# Mutating an antibody Fv against an InsJ-like helix-turn-helix protein

The target is the insertion element IS150 protein InsJ-like helix-turn-helix domain-containing protein from Eubacteriales.

Target sequence: MYSYEERMKAIELYIKYDRSIADTIRELGYPSRGALARWYKEYQKNGCLRRSYERKNHKYSLEEKKAAVDYYLEHGRRLRRTIRAMGYPSVAALTKWIDALYLAP

Starting Fv, numbered sequentially along each chain: VH: EVQLVQSGAEVKKPGASVKVSCKASGYTFTDYVLYWVRQAPGQGLEWIGEIILEYDKINFNEKFKSRATLTVDTSTSTAYLELSSLRSEDTAVYYCARQGETAYWGQGTLVTVSS VL: DIQMTQSPSSLSASVGDRVTITCKASQNIRKHLAWFQQKPGKAPKGLIYSASSLQSGVPSRFSGSGSGTDFTLTISSLQPEDFATYYCQQFLYLPLTFGQGTKVEIK

Modelled complex:
């Protein structure tokens, strides 16, 4: 499974190499030829790719936000450790939740 | 081993400023919250403020916000507390502390403000 | 601000005694409470994190319990080195606040 950043890097390189699948995969070591072609078709149609593991209009529930903030507080107030352990959210999202949820009693 | 080493004692007159340093070693400086606490003679602990180094957020106790400045130098893993417009009631031991599942504290810096 | 009230303010105990110190928060702080030990002339030392988690290097005779507003630090068998002042601290809401301290003295 490839991250949004990994997929966009592949697309950028693919365009740079004049749409050479072979040159792109040779340099990156990923993805399959079929995956790269599919990502490029999606990119052409939509102007962007969907983020991996995210719904188009995903919103975190209050419970999910609270769980992430609680983990952060419970495990030494370490932002990136929290994101790695829980598998969500982004750095930007968690910092907003920390500043808003826990500062607004 | 985690260590927080603070600068030496200071004697100041009312109206002056003081800058206390706190040098960290033995851990990744930017991964943890570092906060400052003071303790007046014979008194309890009072939280001054913190820096959340992972995303460069500074939070202050409102009591100190107008007079306190928190800064860091990540190249030397050193944090600084500057307190201006000193008064006699600012006489205290000033501590830096790294928050975590295990807390670590500096040895303290006595700041004496005498008229 | 969240007020943290410790009880008792001081106590006298003998080596081997079970000692219990309480801390009450003015609002629900869930489990976001730490305990510290301080000896005269020394910096505080962390004991308990998140109400009940023993910090590294802290003897197992120390334990913490509670959530919400009512918290307890227990020393199961008091040792000579445990005579100190103990503080609770909440870290859910800013400003972070400490209890007033509990002095444990030898009888």
């Amino acid at each position: 499974m490839y991250s949004y950043e990994e997929r966009m890097k592949a697309i950028e390189l693919y365009i740079k190499y004049d749409r050479s699948i072979a040159d792109t995969i040779r340099e990156l070591g990923y993805p399959s030829r079929g995956a790269l072609a599919r990502w490029y078709k999606e990119y052409q149609k939509n102007g962007c790719l969907r983020r991996s593991y995210e719904r188009k209009n995903h919103k975190y529930s209050l419970e999910e936000k609270k769980a992430a903030v609680d983990y952060y507080l419970e495990h030494g107030r370490r932002l990136r450790r929290t994101i790695r352990a829980m598998g969500y959210p982004s750095v930007a999202a968690l910092t907003k939740w920390i500043d808003a949820l826990y500062l607004a009693p | 081993e985690v260590q927080l080493v603070q600068s030496g004692a200071e004697v100041k007159k009312p109206g002056a400023s003081v800058k206390v340093s706190c040098k960290a070693s033995g851990y990744t400086f930017t991964d943890y919250v570092l906060y400052w606490v003071r303790q007046a003679p014979g008194q309890g602990l009072e939280w001054i403020g913190e820096i959340i180094l992972e995303y460069d957020k500074i939070n202050f106790n409102e009591k100190f916000k107008s007079r306190a400045t928190l800064t860091v130098d990540t190249s030397t893993s050193t944090a600084y507390l500057e307190l201006s417009s000193l008064r006699s009631e600012d006489t205290a031991v000033y501590y830096c502390a790294r928050q975590g599942e295990t807390a670590y504290w500096g040895q303290g810096t006595l700041v004496t403000v005498s008229s | 601000d969240i007020q943290m009230t410790q009880s008792p303010s001081s106590l006298s105990a003998s080596v081997g005694d079970r000692v219990t110190i309480t801390c009450k928060a003015s609002q629900n702080i869930r489990k976001h409470l730490a305990w510290f030990q301080q000896k005269p002339g020394k910096a505080p030392k962390g004991l308990i994190y998140s109400a009940s988690s023993l910090q590294s290097g802290v003897p197992s005779r120390f334990s913490g319990s509670g959530s919400g507003t009512d918290f307890t630090l227990t020393i199961s068998s008091l040792q000579p080195e445990d005579f100190a002042t103990y503080y609770c601290q909440q870290f859910l809401y800013l400003p972070l606040t400490f209890g007033q301290g509990t002095k444990v003295e030898i009888k």

All structures and outcomes here are computational predictions, and none has been measured in an experiment.

## The light-chain loops and the tip of CDR-H2

Upon light-chain K31D+Y93F, the complex with the target is predicted to form less readily. K31 only grazes target E74, whereas D31 presses a negative charge against it, a plausible source of repulsion. F93 keeps the tyrosine's packing on target P105 and adds A104, while light-chain R30 loses touch with target K66. The starting design remains the baseline.

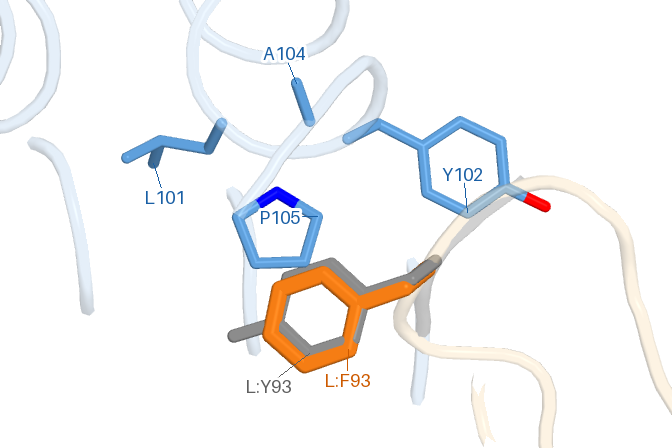
Light-chain Y93F near target A104 and P105, with the old side chain gray, the new one orange and target residues blue. These views use one predicted model apiece and draw its polar contacts as dashes; some don't hold up in repeat predictions, and the text doesn't count them.

As a result of heavy-chain E54I, predicted affinity decreases sharply. E54, in CDR-H2, packs on target R78 and L79 and hydrogen-bonds to the backbone of L79 and R80. Isoleucine still packs on L79 and R80, but those bonds disappear. This site seems to need a polar group that can satisfy the target's backbone, and E54 stays.

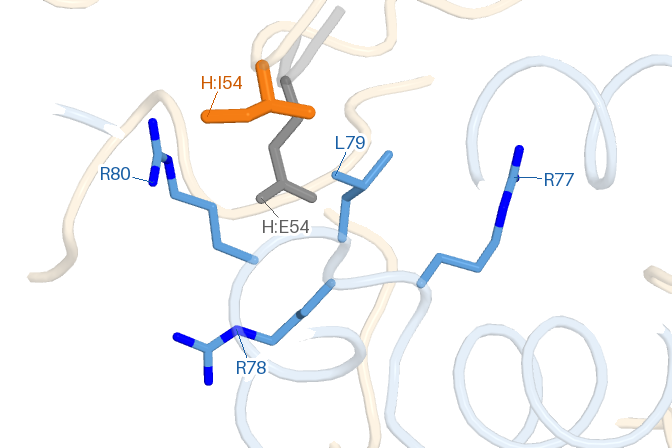
Heavy-chain E54I beside target R77 through R80.

Introduced into this binder, heavy-chain D31E + light-chain L92I is a neutral change for predicted binding. Either acid at this CDR-H1 position forms a salt bridge with target R78, and I92 turns the leucine's faint contact with target L73 into packing. Both mutations preserve the local chemistry, and neither is carried forward.

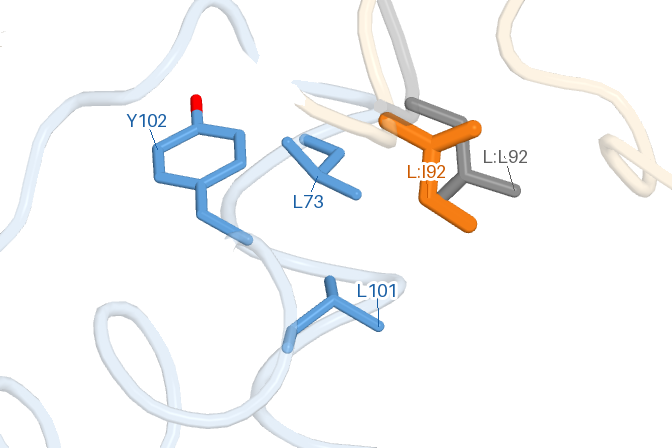
Light-chain L92I near target L73, L101 and Y102.

## CDR-L3 and CDR-H3

Under light-chain L94A, the interface with the target is expected to become stronger. L94, in CDR-L3, rests on target L103. A94 instead packs on target Y102 and forms a backbone-to-backbone hydrogen bond with it. Heavy-chain E50 also gains packing and a hydrogen bond with Y102, and heavy-chain D31 bonds to target R78 through its own backbone, although light-chain H32 loses its bond to target D70. The smaller side chain probably lets Y102 settle between the two chains. This design becomes the baseline.

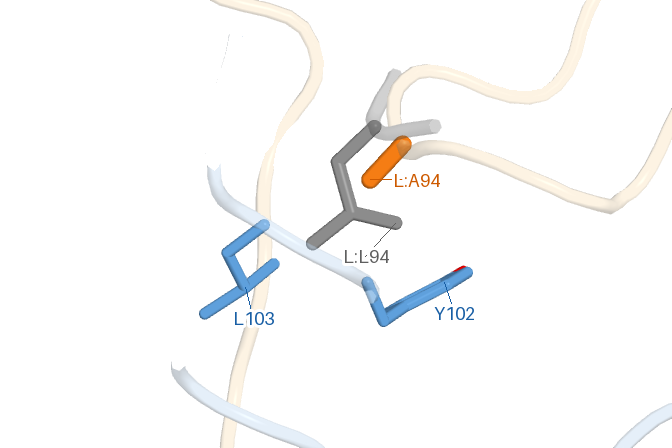
Light-chain L94A beside target Y102 and L103.

If heavy-chain Q99E is made, binding to the target is predicted to be comparable. Q99, in CDR-H3, packs on target R77 and hydrogen-bonds to it, and E99 converts that bond into a salt bridge. R77 already pairs with heavy-chain E50, so another acid may add little. Light-chain Y49 and S50 also lose packing on target H75 and E74, respectively. The baseline is unchanged.

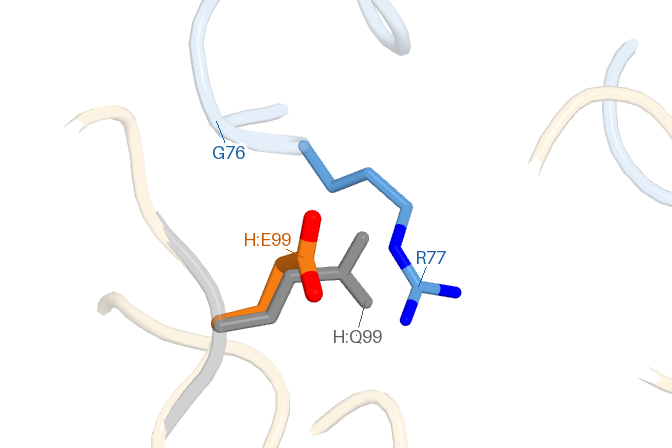
Heavy-chain Q99E beside target G76 and R77.

If heavy-chain Q99E + light-chain L92Q is introduced into the binder, modelled binding improves. E99 again forms a salt bridge with target R77. Since Q99E alone is neutral, L92Q appears to make the difference, perhaps only alongside E99. The contacts do not show why: L92 merely brushes target D70, L73 and Y102, and Q92 is just as loosely engaged with L73, L101 and Y102. Both mutations join the baseline.

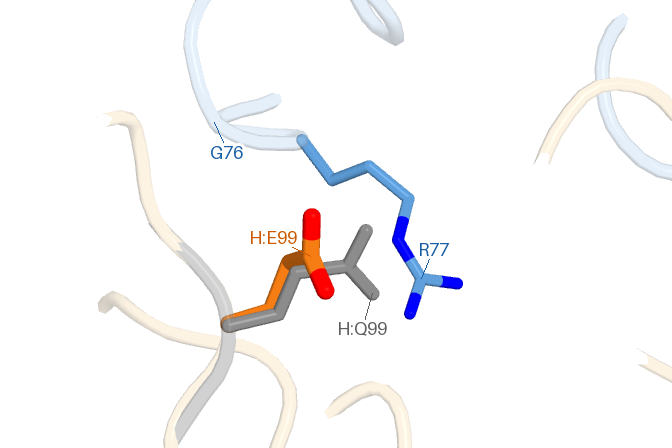
Heavy-chain Q99E with target G76 and R77.

## Around target D70 to R80

Upon heavy-chain G100A + light-chain K31H, the complex is predicted to form about as readily. Alanine, like glycine, hardly reaches target G76. H31 gains packing and a hydrogen bond with target E74, but heavy-chain E54 loses a bond to target R80 and light-chain Y49 loses one to G76. Gains and losses may cancel, and the baseline stands.

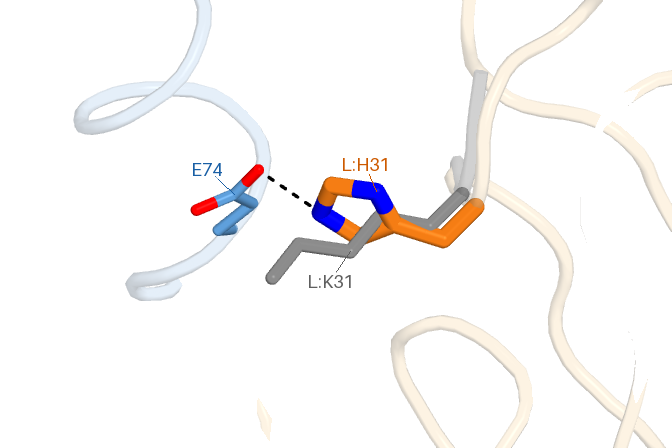
Light-chain K31H beside target E74.

As a result of heavy-chain E54W + light-chain H32N, computed affinity drops steeply. W54 packs on target Y72 and L79, giving up the glutamate's backbone bonds and the salt bridge it makes with R80 in this baseline. N32 retains packing on target L73 but loses the histidine's contacts with D70 and E74. Either loss could matter, and the first echoes E54I. Neither mutation is kept.

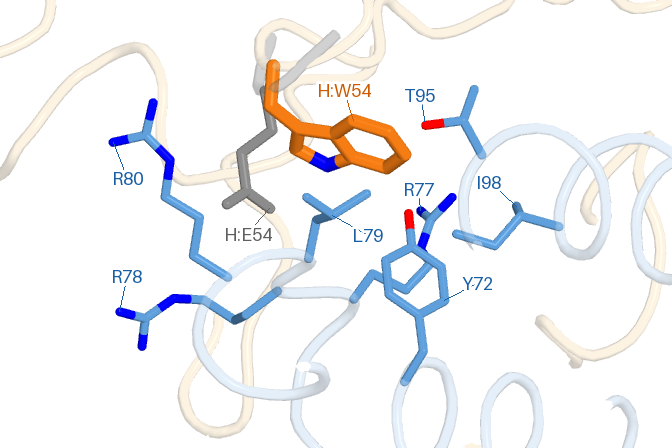
Heavy-chain E54W among target Y72, R77 through R80, T95 and I98.

Introduced into the baseline, light-chain H32W+F91K is a setback for predicted binding and is dropped. W32 covers target D70, L73 and E74 as histidine does, but makes no hydrogen bond to E74. K91 largely gives up the phenylalanine's packing on L73, and a charged side chain is probably a poor partner for that leucine. Light-chain Y49 also loses contacts with L73 and E74.

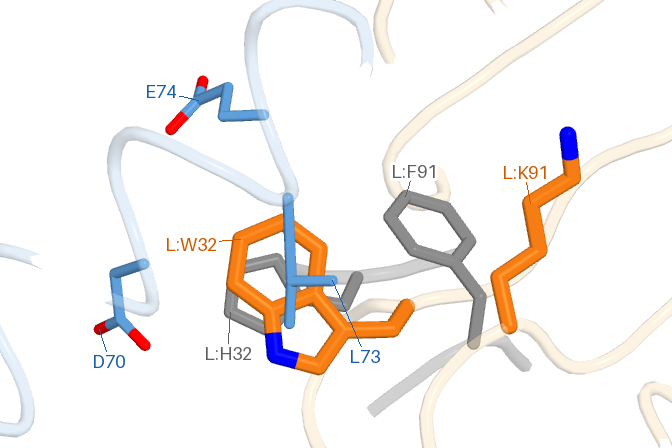
Light-chain H32W+F91K near target D70, L73 and E74.

## CDR-H2 and the surrounding positions

Under heavy-chain E54Y+Y55G, the modelled interface becomes much weaker. Y54 hydrogen-bonds to target Y72 and the R77 backbone, but no longer holds R80. G55 has no side chain to replace the tyrosine's packing on target L79 and T95 or its hydrogen bond to D99. Heavy-chain D31 also loses its salt bridge to target R78. The new bonds apparently cannot cover these losses, so the baseline stays.

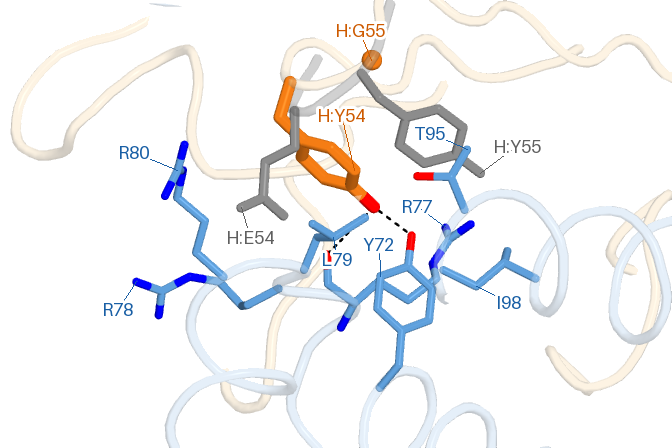
Heavy-chain E54Y+Y55G near target Y72, R77 through R80, T95 and I98.

If heavy-chain E54P + light-chain Y49H is made, binding is expected to be far poorer. Proline has neither a carboxylate nor a backbone NH, and only skims target L79 and R80. Neighboring heavy-chain Y55 loses its hold on target L79 and D99. At framework position 49, histidine keeps packing on target E74 but loses the tyrosine's bonds to the L73 and G76 backbone. The pair is set aside.

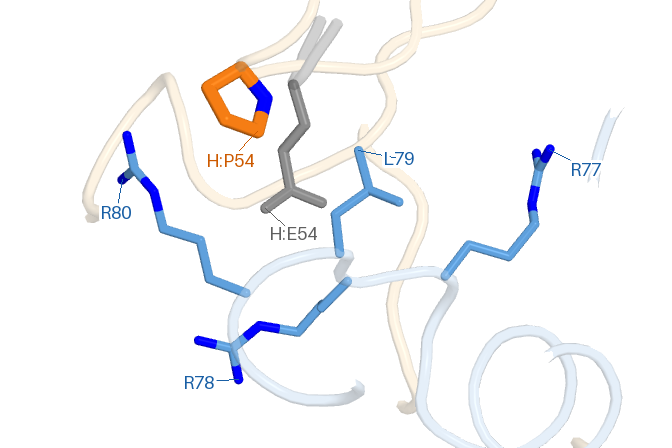
Heavy-chain E54P beside target R77 through R80.

If heavy-chain Y35W+Y55D is introduced, predicted binding weakens greatly. Y35 makes slight contact with target R77, and W35 has no consistent target contact. D55 still touches target L79 and hydrogen-bonds to T95, but the tyrosine's bond to D99 is gone. Aspartate is short and normally cannot donate a hydrogen bond to another acid, which may explain part of the decline. Both tyrosines stay.

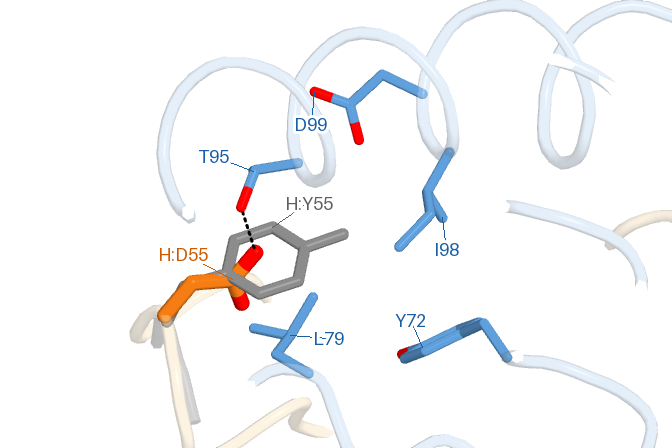
Heavy-chain Y55D near target Y72, L79, T95, I98 and D99.

## The partners of target R77, R78 and E74

Upon heavy-chain Y32G+E50M, the complex is predicted to form far less readily. G32 removes the ring that packs on target R78 and hydrogen-bonds to it. M50 packs on target R77 but forfeits the glutamate's salt bridge there and its contacts with Y102. Both arginines lose a polar partner, a likely reason for the decline, and the baseline is retained.

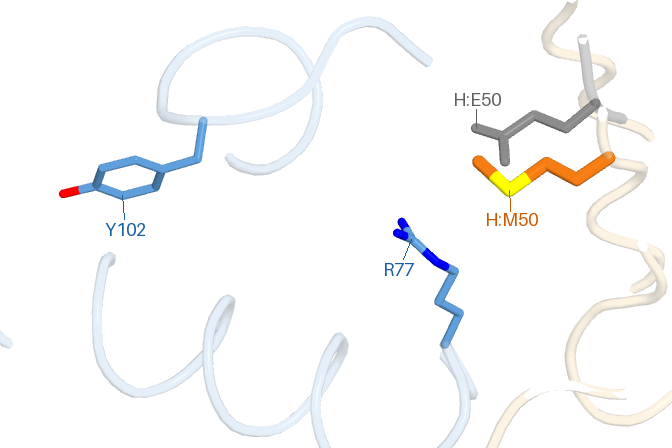
Heavy-chain E50M beside target R77 and Y102.

As a result of heavy-chain V33A + light-chain H32F, modelled affinity decreases markedly. A33 is too short to keep the valine's packing on target R77. F32 still lies against target D70, L73 and E74, but its ring cannot hydrogen-bond to E74. Every replacement of light-chain H32 tried loses that bond and fares worse, though always beside another mutation. Neither change is adopted.

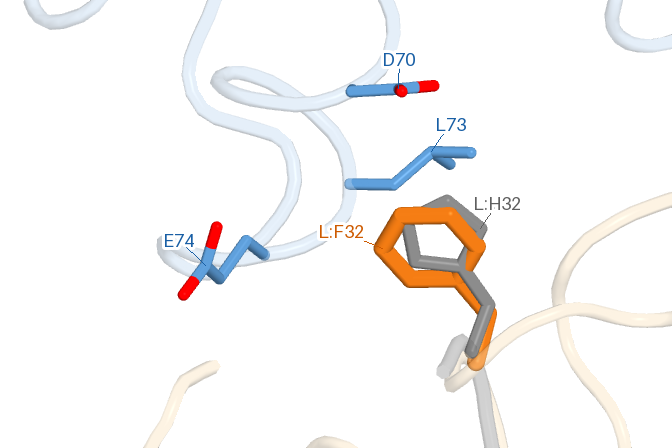
Light-chain H32F against target D70, L73 and E74.

## Near target Y102 and the flanking helices

Introduced into this binder, light-chain R30N+L96Q is an improvement for predicted binding. N30, in CDR-L1, gives up the arginine's salt bridge and packing with target D70, so that pairing appears dispensable. Q96, in CDR-L3, exchanges the leucine's packing on target Y102 for a hydrogen bond. An amide suits a tyrosine hydroxyl and may account for the gain, but neither mutation is tested alone. Both enter the baseline.

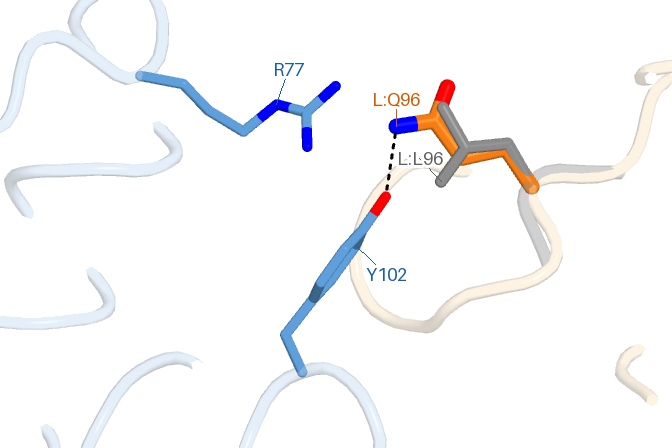
Light-chain L96Q near target R77 and Y102.

Under light-chain Q96D, the interface is predicted to become much weaker. Q96 hydrogen-bonds to target Y102, but the variant yields no reliable bound structure, so its contacts are unknown. Aspartate may be too short, or its charge unwelcome near heavy-chain E50, which also engages Y102. Q96 stays.

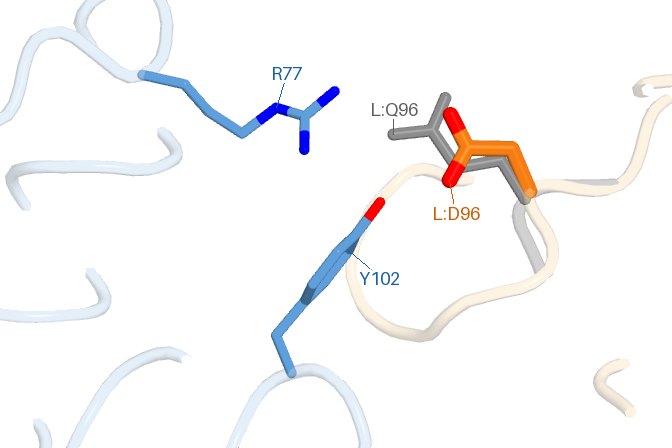
Light-chain Q96D, overlaid on the earlier design's pose, with target R77 and Y102.

If heavy-chain G100S + light-chain Y49H is made, binding is likely to be comparable. S100 remains at the fringe of target G76. H49 again keeps packing on target E74 while losing the bonds to the L73 and G76 backbone. Their loss seems tolerable, which points to E54P as the main liability in the earlier step containing Y49H. The baseline does not change.

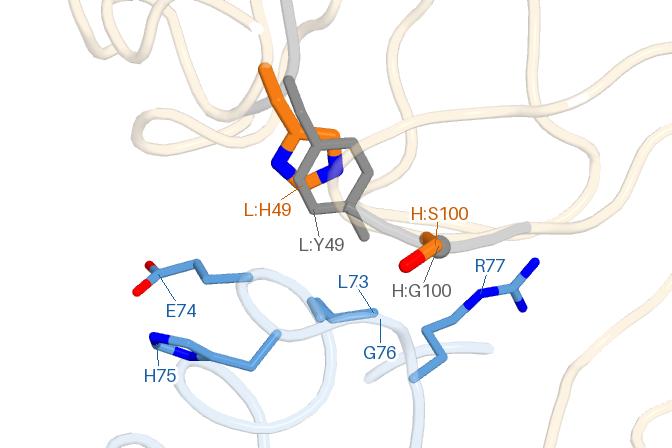
Light-chain Y49H and heavy-chain G100S beside target L73 through R77.

If heavy-chain I52W+N59I is introduced, binding is expected to weaken substantially. I52 lightly touches target Y72 and R77, whereas W52 packs on T95 and I98. I59 packs on target L103 as asparagine does. Heavy-chain K57 gains a salt bridge with target D99, but heavy-chain Y55 loses both its bond to D99 and its packing on I98. The bulky tryptophan may displace that tyrosine, and the pair is discarded.

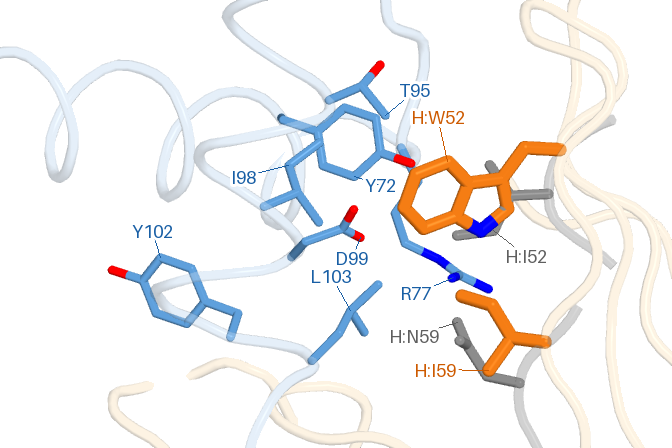
Heavy-chain I52W+N59I near target Y72, R77, T95, I98, D99, Y102 and L103.

## What the target wants from a binder

The best design carries heavy-chain Q99E and light-chain R30N+L92Q+L94A+L96Q. It is predicted to bind far better than the starting Fv, with a confidently modelled interface.

Final sequence: VH: EVQLVQSGAEVKKPGASVKVSCKASGYTFTDYVLYWVRQAPGQGLEWIGEIILEYDKINFNEKFKSRATLTVDTSTSTAYLELSSLRSEDTAVYYCAREGETAYWGQGTLVTVSS VL: DIQMTQSPSSLSASVGDRVTITCKASQNINKHLAWFQQKPGKAPKGLIYSASSLQSGVPSRFSGSGSGTDFTLTISSLQPEDFATYYCQQFQYAPQTFGQGTKVEIK

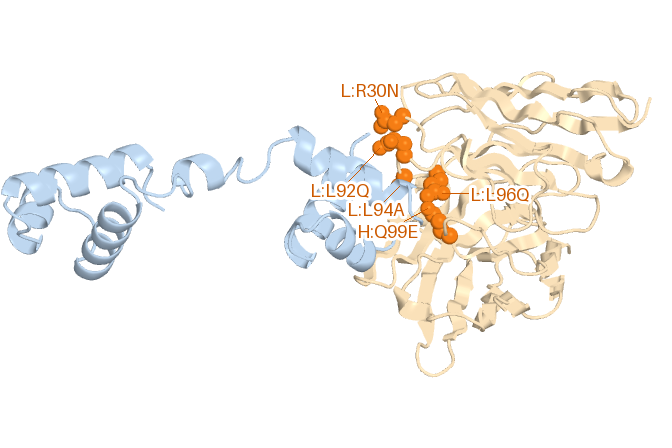
The final complex, with the target pale blue, the binder pale orange and side chains that differ from the start as orange spheres.

The predictions favor acidic heavy-chain partners for the target's arginines: E50 and E99 for R77, an acid at position 31 for R78, E54 for R80 and E101 for R81. E54, which also binds the target backbone, has the clearest support, since every design replacing it fares far worse. Heavy-chain Y32 and V33 add packing on the arginines, and Y55 reaches target T95, I98 and D99.

On the light chain, the predictions favor a small residue at position 94 and a neutral amide at 96, both engaging target Y102. Q92 also appears helpful, for unclear reasons. Paired mutations suggest keeping H32 for target E74 and F91 for target L73, while light-chain positions 30 and 49 and heavy-chain position 100 seem more forgiving.

The predictions disfavor hydrophobic or aromatic replacements for heavy-chain E54 and aspartate at light-chain 96. Less certainly, they argue against an acid facing target E74, added bulk at heavy-chain 52, and removing the polar groups of heavy-chain Y32 and E50 or the ring of Y55.